Scientist: A phenylalanine on one of the target's strands lies against several side chains of our 68-residue minibinder. The target is the microcin J25-processing protein McjB C-terminal domain-containing protein from Actinomycetes.

Its sequence is: MRVKEAGRRAGEFVESVRDPAGGYRIERWPAVEGRRAGRFDLARAVAGLRTCQREKFGFLDPVDDALFLTAGLRAMGVPASFNLGREIVPAKAPASFLAWVSCDETVVSTSVPVHEEYVVVFRSEGVE

The starting binder is: SGYTIDILGRGNNIIGVIVDEKGTLTIIIFPETELSDISYADDESDEEMEKEAKEFFVKEWKEYYPNN

Predicted complex (target, then binder):
């Protein structure tokens, strides 16, 4: 699937799961669609999706960003997972959180060393 | 019946992260200033405050999403 169409579908997903009060409710995750091309470039896909994201939404909240990238990558055939993590050693209560996207144990959405600083409290399913 | 809840922070907000037995993820965001009304006692431990926050968010979750 072309990155622009994947970006459009990702935007629809994010809008569908947002609560008007600013929260989220996600009952189902987008399916991983189709097959990746043999010369698939994951870094380029993420960059392209973020261009679509910025053009449509401007700045996104980190949760929105992780939801968008998960849905966009899945639409492009990438088995991406959404993650929420809880800060392992919090400076104050309550512990901070981070949202990020991973594929095959590789973090693709952030340079934060998430496995050193966070414990996963939620990970999306639907990548098999 | 079964669910998990985590209380997390982000900037000036407190976040309830709830996962039900079906795997549905619900995130409820509450301004930290509104949560201060729940935790007025100076002698409460962090554990007691967390318990009170969890009870508050479960109540909000059931009110906002009564069908889960």
């Amino acid at each position: 699937m072309r990155v622009k169409e994947a970006g459009r579908r990702a935007g629809e997903f994010v809008e569908s799961v947002r609560d008007p009060a600013g929260g989220y409710r996600i009952e189902r995750w987008p399916a991983v669609e189709g097959r990746r091309a043999g010369r698939f470039d994951l870094a380029r896909a993420v960059a392209g999706l973020r261009t679509c994201q910025r053009e449509k939404f401007g700045f996104l909240d980190p949760v929105d960003d992780a939801l968008f990238l998960t849905a966009g990558l899945r639409a492009m055939g990438v088995p991406a997972s959404f993650n929420l993590g809880r800060e392992i050693v919090p400076a104050k209560a309550p512990a901070s959180f981070l949202a990020w996207v991973s594929c095959d144990e590789t973090v693709v959405s952030t340079s934060v060393p998430v496995h050193e600083e966070y414990v996963v409290v939620f990970r999306s399913e639907g990548v098999e | 019946s079964g669910y998990t809840i985590d209380i997390l922070g982000r900037g000036n907000n407190i976040i309830g992260v709830i996962v039900d037995e079906k795997g549905t993820l619900t995130i409820i965001i509450f301004p930290e200033t509104e949560l201060s009304d729940i935790s007025y006692a100076d002698d409460e431990s962090d554990e007691e405050m967390e318990k009170e926050a969890k009870e508050f968010f479960v109540k909000e979750w059931k009110e906002y999403y009564p069908n889960n």

Colleague: That is target Phe97. Elsewhere, the binder's third strand pairs with the backbone of target Tyr24 and Ile26. All structures here are modelled, and all binding effects are predicted from them rather than measured.

Scientist: Call the best design so far the baseline. If we make R10K in the binder, do we lose affinity?

Colleague: No, predicted affinity is kept. Arg10, on the binder's first strand, rests against target Pro62 and Phe97. Lysine keeps Phe97 and trades Pro62 for a salt bridge with target Asp61, apparently an even exchange. Arg10 stays.

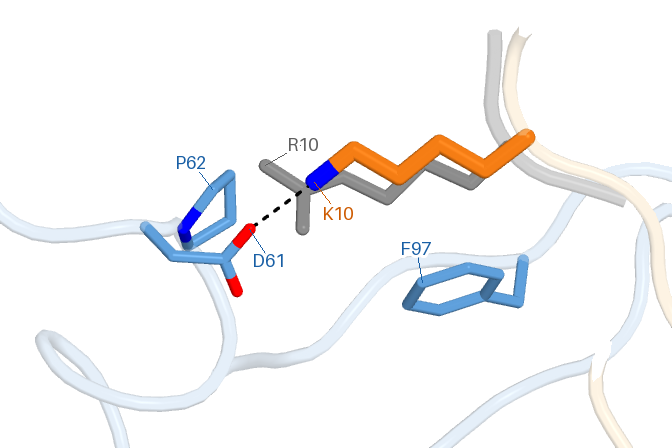
R10K is shown with target Asp61, Pro62 and Phe97, the old side chain gray, the new one orange and the target's residues blue. These views use one predicted model apiece and draw its polar contacts as dashes; the description keeps to bonds found in a majority of the models.

Scientist: How would you classify D6P: enhancing, neutral or detrimental?

Colleague: Strongly detrimental, by prediction. Binder Asp6 touches target Val121, whereas proline finds no lasting partner. The pose shifts, and binder Gly9 loses its backbone hydrogen bond to target Ala95. Proline restricts the backbone and lacks an amide hydrogen, so it may distort the first strand.

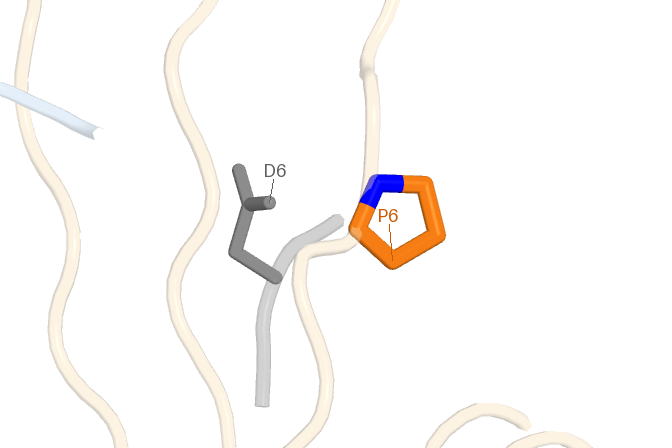
D6P is shown with the old binder laid onto the new pose and no target residue near enough to draw.

Scientist: What is the expected outcome of L8W, T24S and L25I together?

Colleague: Binding is likely much impaired. In the baseline, Leu8 meets target Arg86 and Phe97, Thr24 meets target Arg25 and Glu27, and Leu25 sits among target Ile26, Leu84 and Phe122. This design cannot be placed reliably, so there are no new contacts to single out a culprit.

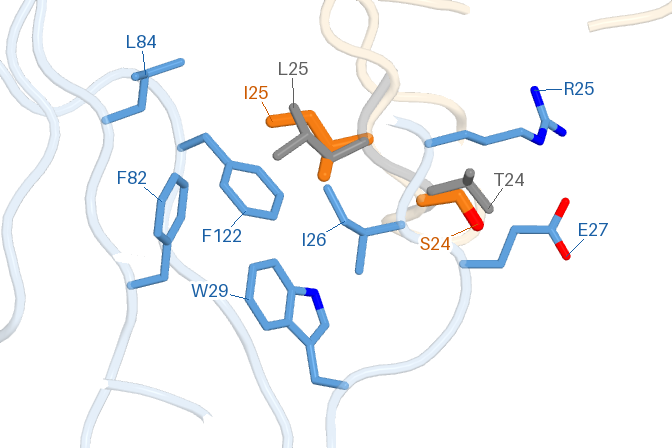
L25I and T24S are shown with target Arg25, Ile26, Glu27, Leu84 and Phe122.

Scientist: Is binding enhanced by Y65D?

Colleague: No, predicted binding is greatly diminished. Tyr65, in a loop near the binder's end, lies against target Arg25, while aspartate holds no steady contact. An opposite charge seems a poor substitute for tyrosine's broad ring beside this arginine.

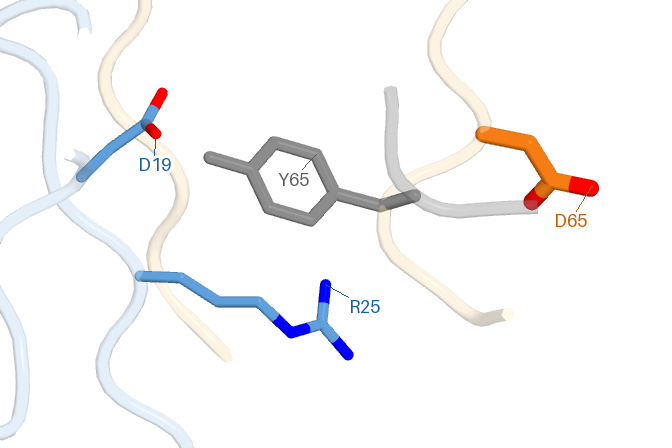
Y65D is shown with target Asp19 and Arg25.

Scientist: Is Y3K with R10K likely to strengthen binding?

Colleague: No, it probably weakens it severely. Binder Lys10 touches only target Phe97, and neither residue at position 3 engages the target. Since R10K alone is neutral, suspicion falls on Y3K or the combination. Tyr3 might support the binder's fold, but the contacts don't explain it.

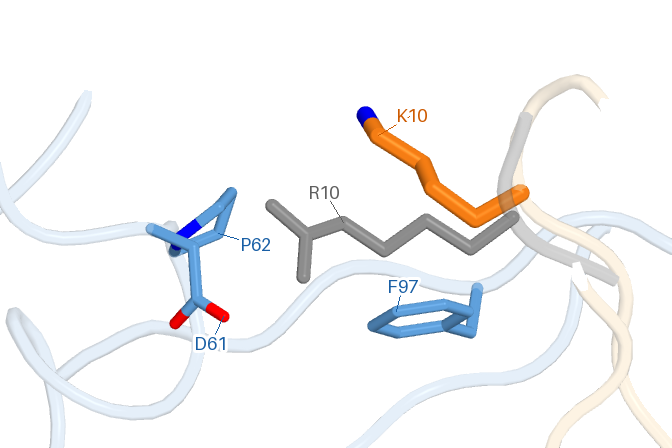
R10K is shown with target Asp61, Pro62 and Phe97.

Scientist: If a design with L25I and T26Q were built, would it beat the baseline?

Colleague: Probably not; it would fall far short. On the binder's third strand, Ile25 keeps the backbone bond to target Ile26 but loses target Leu84. Gln26, like threonine, hydrogen-bonds to target Arg25. Isoleucine branches nearer the backbone and may fit this hydrophobic patch less well, though neither mutation is isolated.

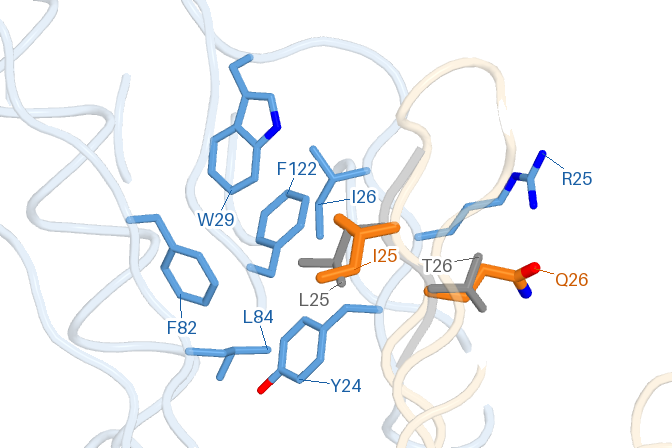
L25I and T26Q are shown with target Arg25, Ile26, Leu84 and Phe122.

Scientist: If we make L8I and T26F, do we lose affinity?

Colleague: Yes, predicted affinity falls. Binder Ile8 keeps target Phe97 but exchanges Arg86 for Ser96. Binder Phe26 leans on target Arg25 without threonine's hydrogen bond, having no hydroxyl to offer. Either change could be responsible.

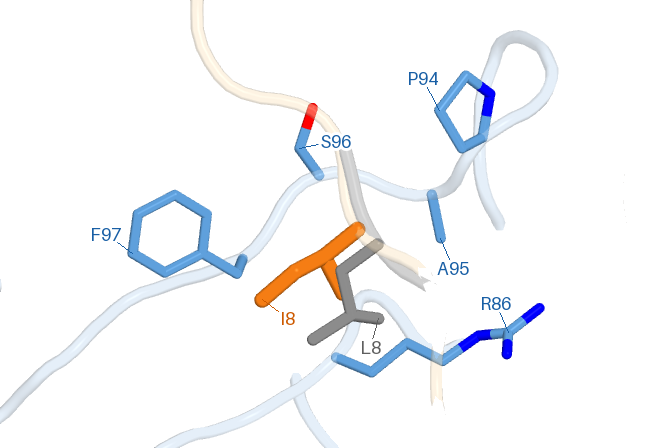
L8I is shown with target Arg86, Ser96 and Phe97.

Scientist: Are L8Y, I14Q and I29S together enhancing, neutral or detrimental?

Colleague: Detrimental, in the prediction. Binder Tyr8 retains target Arg86 and Phe97, and Gln14 retains target Pro94. Ser29 gives up isoleucine's glancing contact with target Gly22, Gly23 and Tyr24, and binder Thr26 loses its hydrogen bond. Each mutation adds polarity, which may suit these surfaces poorly.

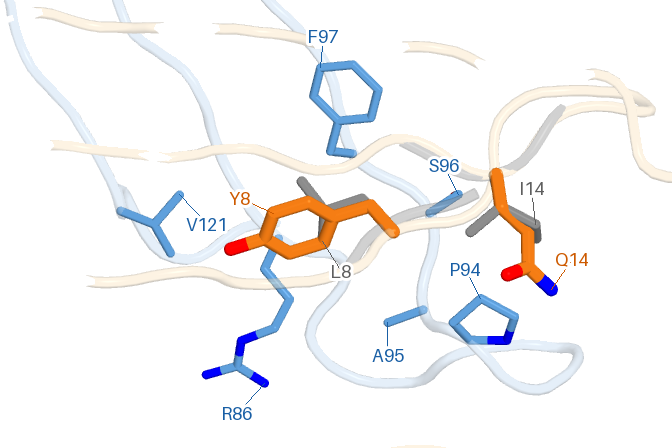
L8Y and I14Q are shown with target Arg86, Pro94 and Phe97.

Scientist: What should we expect of Y65H relative to the baseline?

Colleague: Likely much weaker binding. Histidine still lies against target Arg25, but binder Thr26 loses its hydrogen bond to that arginine, and binder Arg10 leaves target Pro62. Together with the aspartate result, this suggests that tyrosine's size or hydroxyl matters.

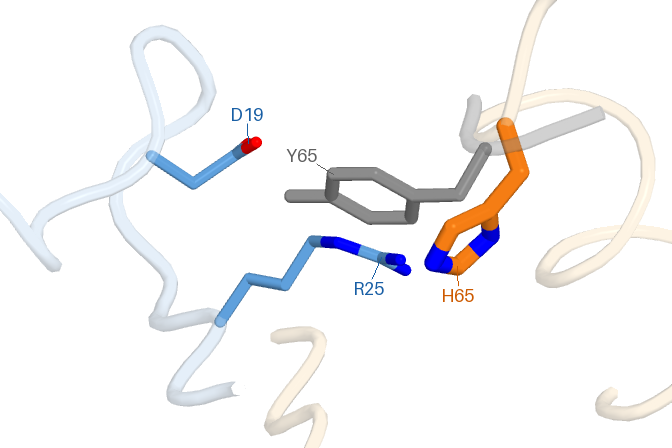
Y65H is shown with target Asp19 and Arg25.

Scientist: Is binding enhanced by T24D, L25Y and I27F?

Colleague: No, it is predicted to be sharply diminished. Binder Leu25 and Ile27 normally pair with the target's backbone and share target Leu84. Larger rings could crowd that seam, and Asp24 could repel target Glu27, but no dependable arrangement emerges to check either idea.

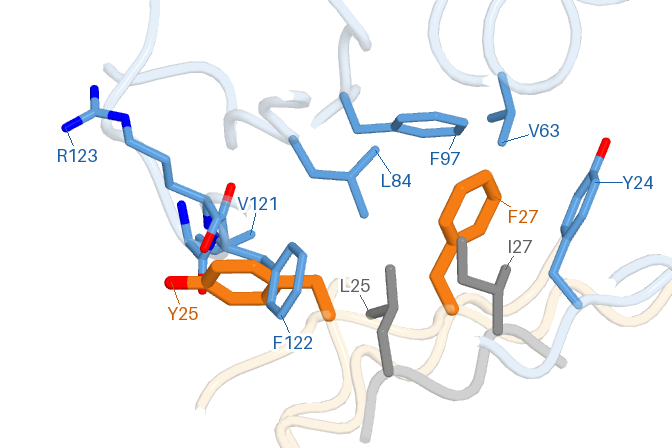
I27F and L25Y are laid onto the earlier design's pose, with target Tyr24, Val63, Leu84 and Phe122.

Scientist: Are V19Y and L25M likely to strengthen binding?

Colleague: No, they probably weaken it greatly. Val19, on the binder's second strand, shares target Phe122 with Leu25. A bulky ring and a longer, flexible chain may disrupt that packing, although this design's position on the target is too uncertain to tell. The starting binder remains the baseline.

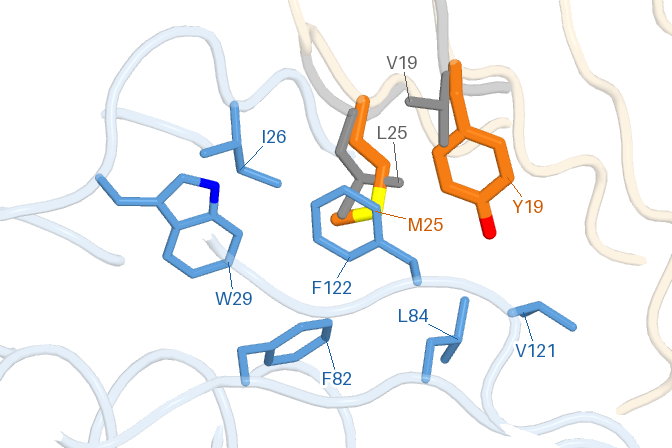
L25M and V19Y are shown with target Ile26, Leu84 and Phe122.

Scientist: Assuming G9R were built, would it beat the baseline?

Colleague: Most likely, yes. Binder Gly9 offers only a backbone bond to target Ala95. Arginine keeps it, lies along target Lys92 and Pro94, and adds hydrogen bonds to the backbone of target Ala93 and Phe97. This fuller hold on the loop seems to outweigh the like charge of Lys92. G9R is carried forward.

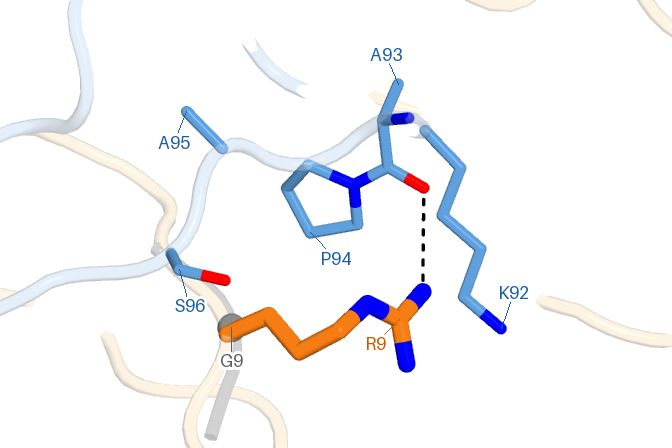
G9R is shown with target Lys92, Ala93, Pro94 and Ala95.

Scientist: If we add I15Y and Y64R, do we lose affinity?

Colleague: No, we are predicted to gain it. Tyr15, on the second strand, keeps isoleucine's contact with target Phe97 and adds a hydrogen bond to target Asp61. In the binder's second helix, Tyr64 has no regular partner, whereas Arg64 forms a salt bridge with target Asp19 and bonds to the backbone of target Ala21 and Gly22. Binder Arg9 loses its added hydrogen bonds, but either new polar attachment may more than compensate. Both mutations join the baseline.

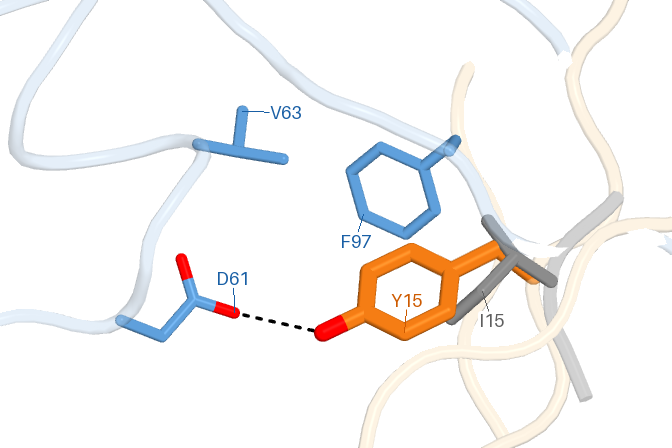
I15Y is shown with target Asp61, Val63 and Phe97.

Scientist: How would you classify K51E?

Colleague: Neutral for predicted affinity. Neither lysine nor glutamate at this second-helix position engages the target, which presumably makes the charge reversal harmless. Lys51 stays.

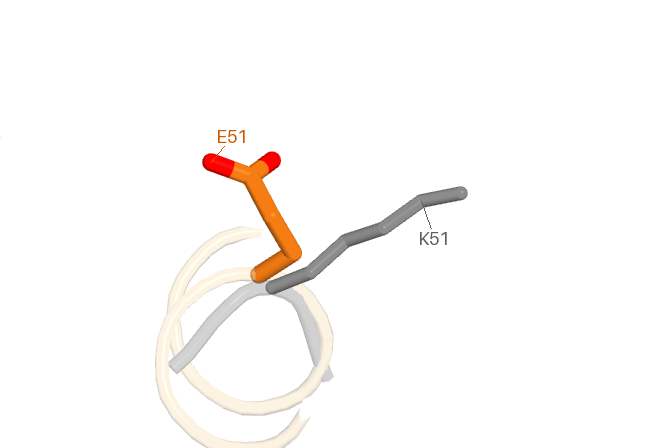
K51E is shown with no target residue near enough to draw.

Scientist: What is the expected outcome of F30I, S39L and A53L?

Colleague: Likely improved binding. Binder position 30 stays out of contact, while Leu39 and Leu53, in the first and second helices, now graze target Pro94. Binder Met49 settles against target Ala93 and Pro94, Arg9's backbone bonds to target Ser96, and binder Ile14 leaves Pro94. The helices may repack around that loop, though no single mutation can take the credit. All are kept.

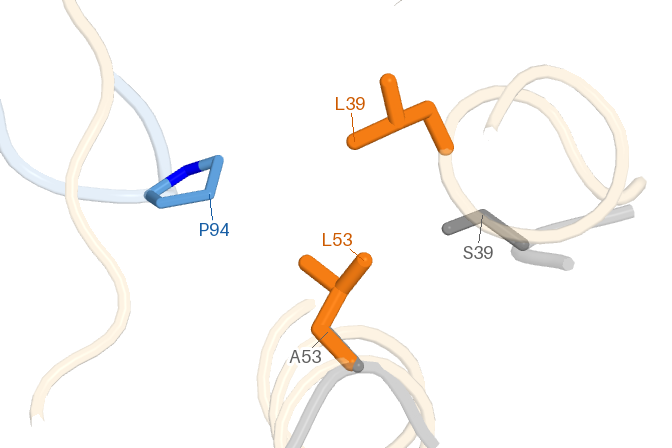
S39L and A53L are shown with target Pro94.

Scientist: Is binding enhanced by R10P, Y15A and R64V?

Colleague: No, predicted binding is diminished. Binder Pro10 still touches target Phe97 but loses the hydrogen bond to its backbone and the contact with target Pro62. Ala15 loses target Asp61 and scarcely reaches Phe97, and Val64 loses the salt bridge to target Asp19. These short, nonpolar side chains probably cannot replace the longer polar ones, so the baseline stands.

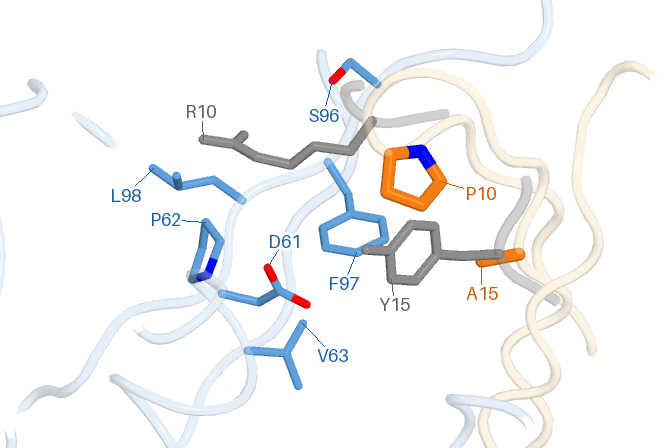
R10P and Y15A are shown with target Asp61, Pro62 and Phe97.

Scientist: Which design is best overall?

Colleague: The one carrying G9R, I15Y, F30I, S39L, A53L and Y64R. It is predicted to bind far better than the start, with a confidently modelled interface.

Its sequence is: SGYTIDILRRGNNIYGVIVDEKGTLTIIIIPETELSDILYADDESDEEMEKELKEFFVKEWKERYPNN

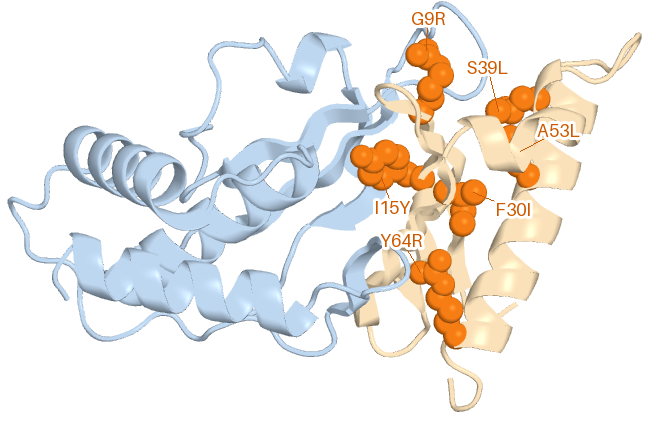
The whole final complex is shown with the target pale blue, the binder pale orange and side chains that differ from the start as orange spheres.

Scientist: So what does this target want from a binder?

Colleague: The predictions favor a third strand paired with the backbone of target Gly22, Tyr24 and Ile26, presenting aliphatic Leu25, Ile27 and Ile29, with Thr26 bonding to target Arg25. Beside it, binder Val17 and Val19 cover target Leu84 and Phe122. Target Phe97 is best surrounded by binder Leu8, Arg10 and Tyr15, whose hydroxyl can also reach target Asp61; lysine at position 10 is tolerated in the starting design. The predictions also favor arginine at binder position 9 along the target's Pro94 loop, arginine at 64 facing target Asp19, and tyrosine at 65 against target Arg25.

They disfavor proline at binder position 6 and aspartate or histidine at 65. Every design that replaces Leu25 fares far worse, as does the one replacing Tyr3, and trimming positions 10, 15 and 64 also costs predicted affinity. Those cases involve combined mutations, so they are cautions rather than verdicts on single residues.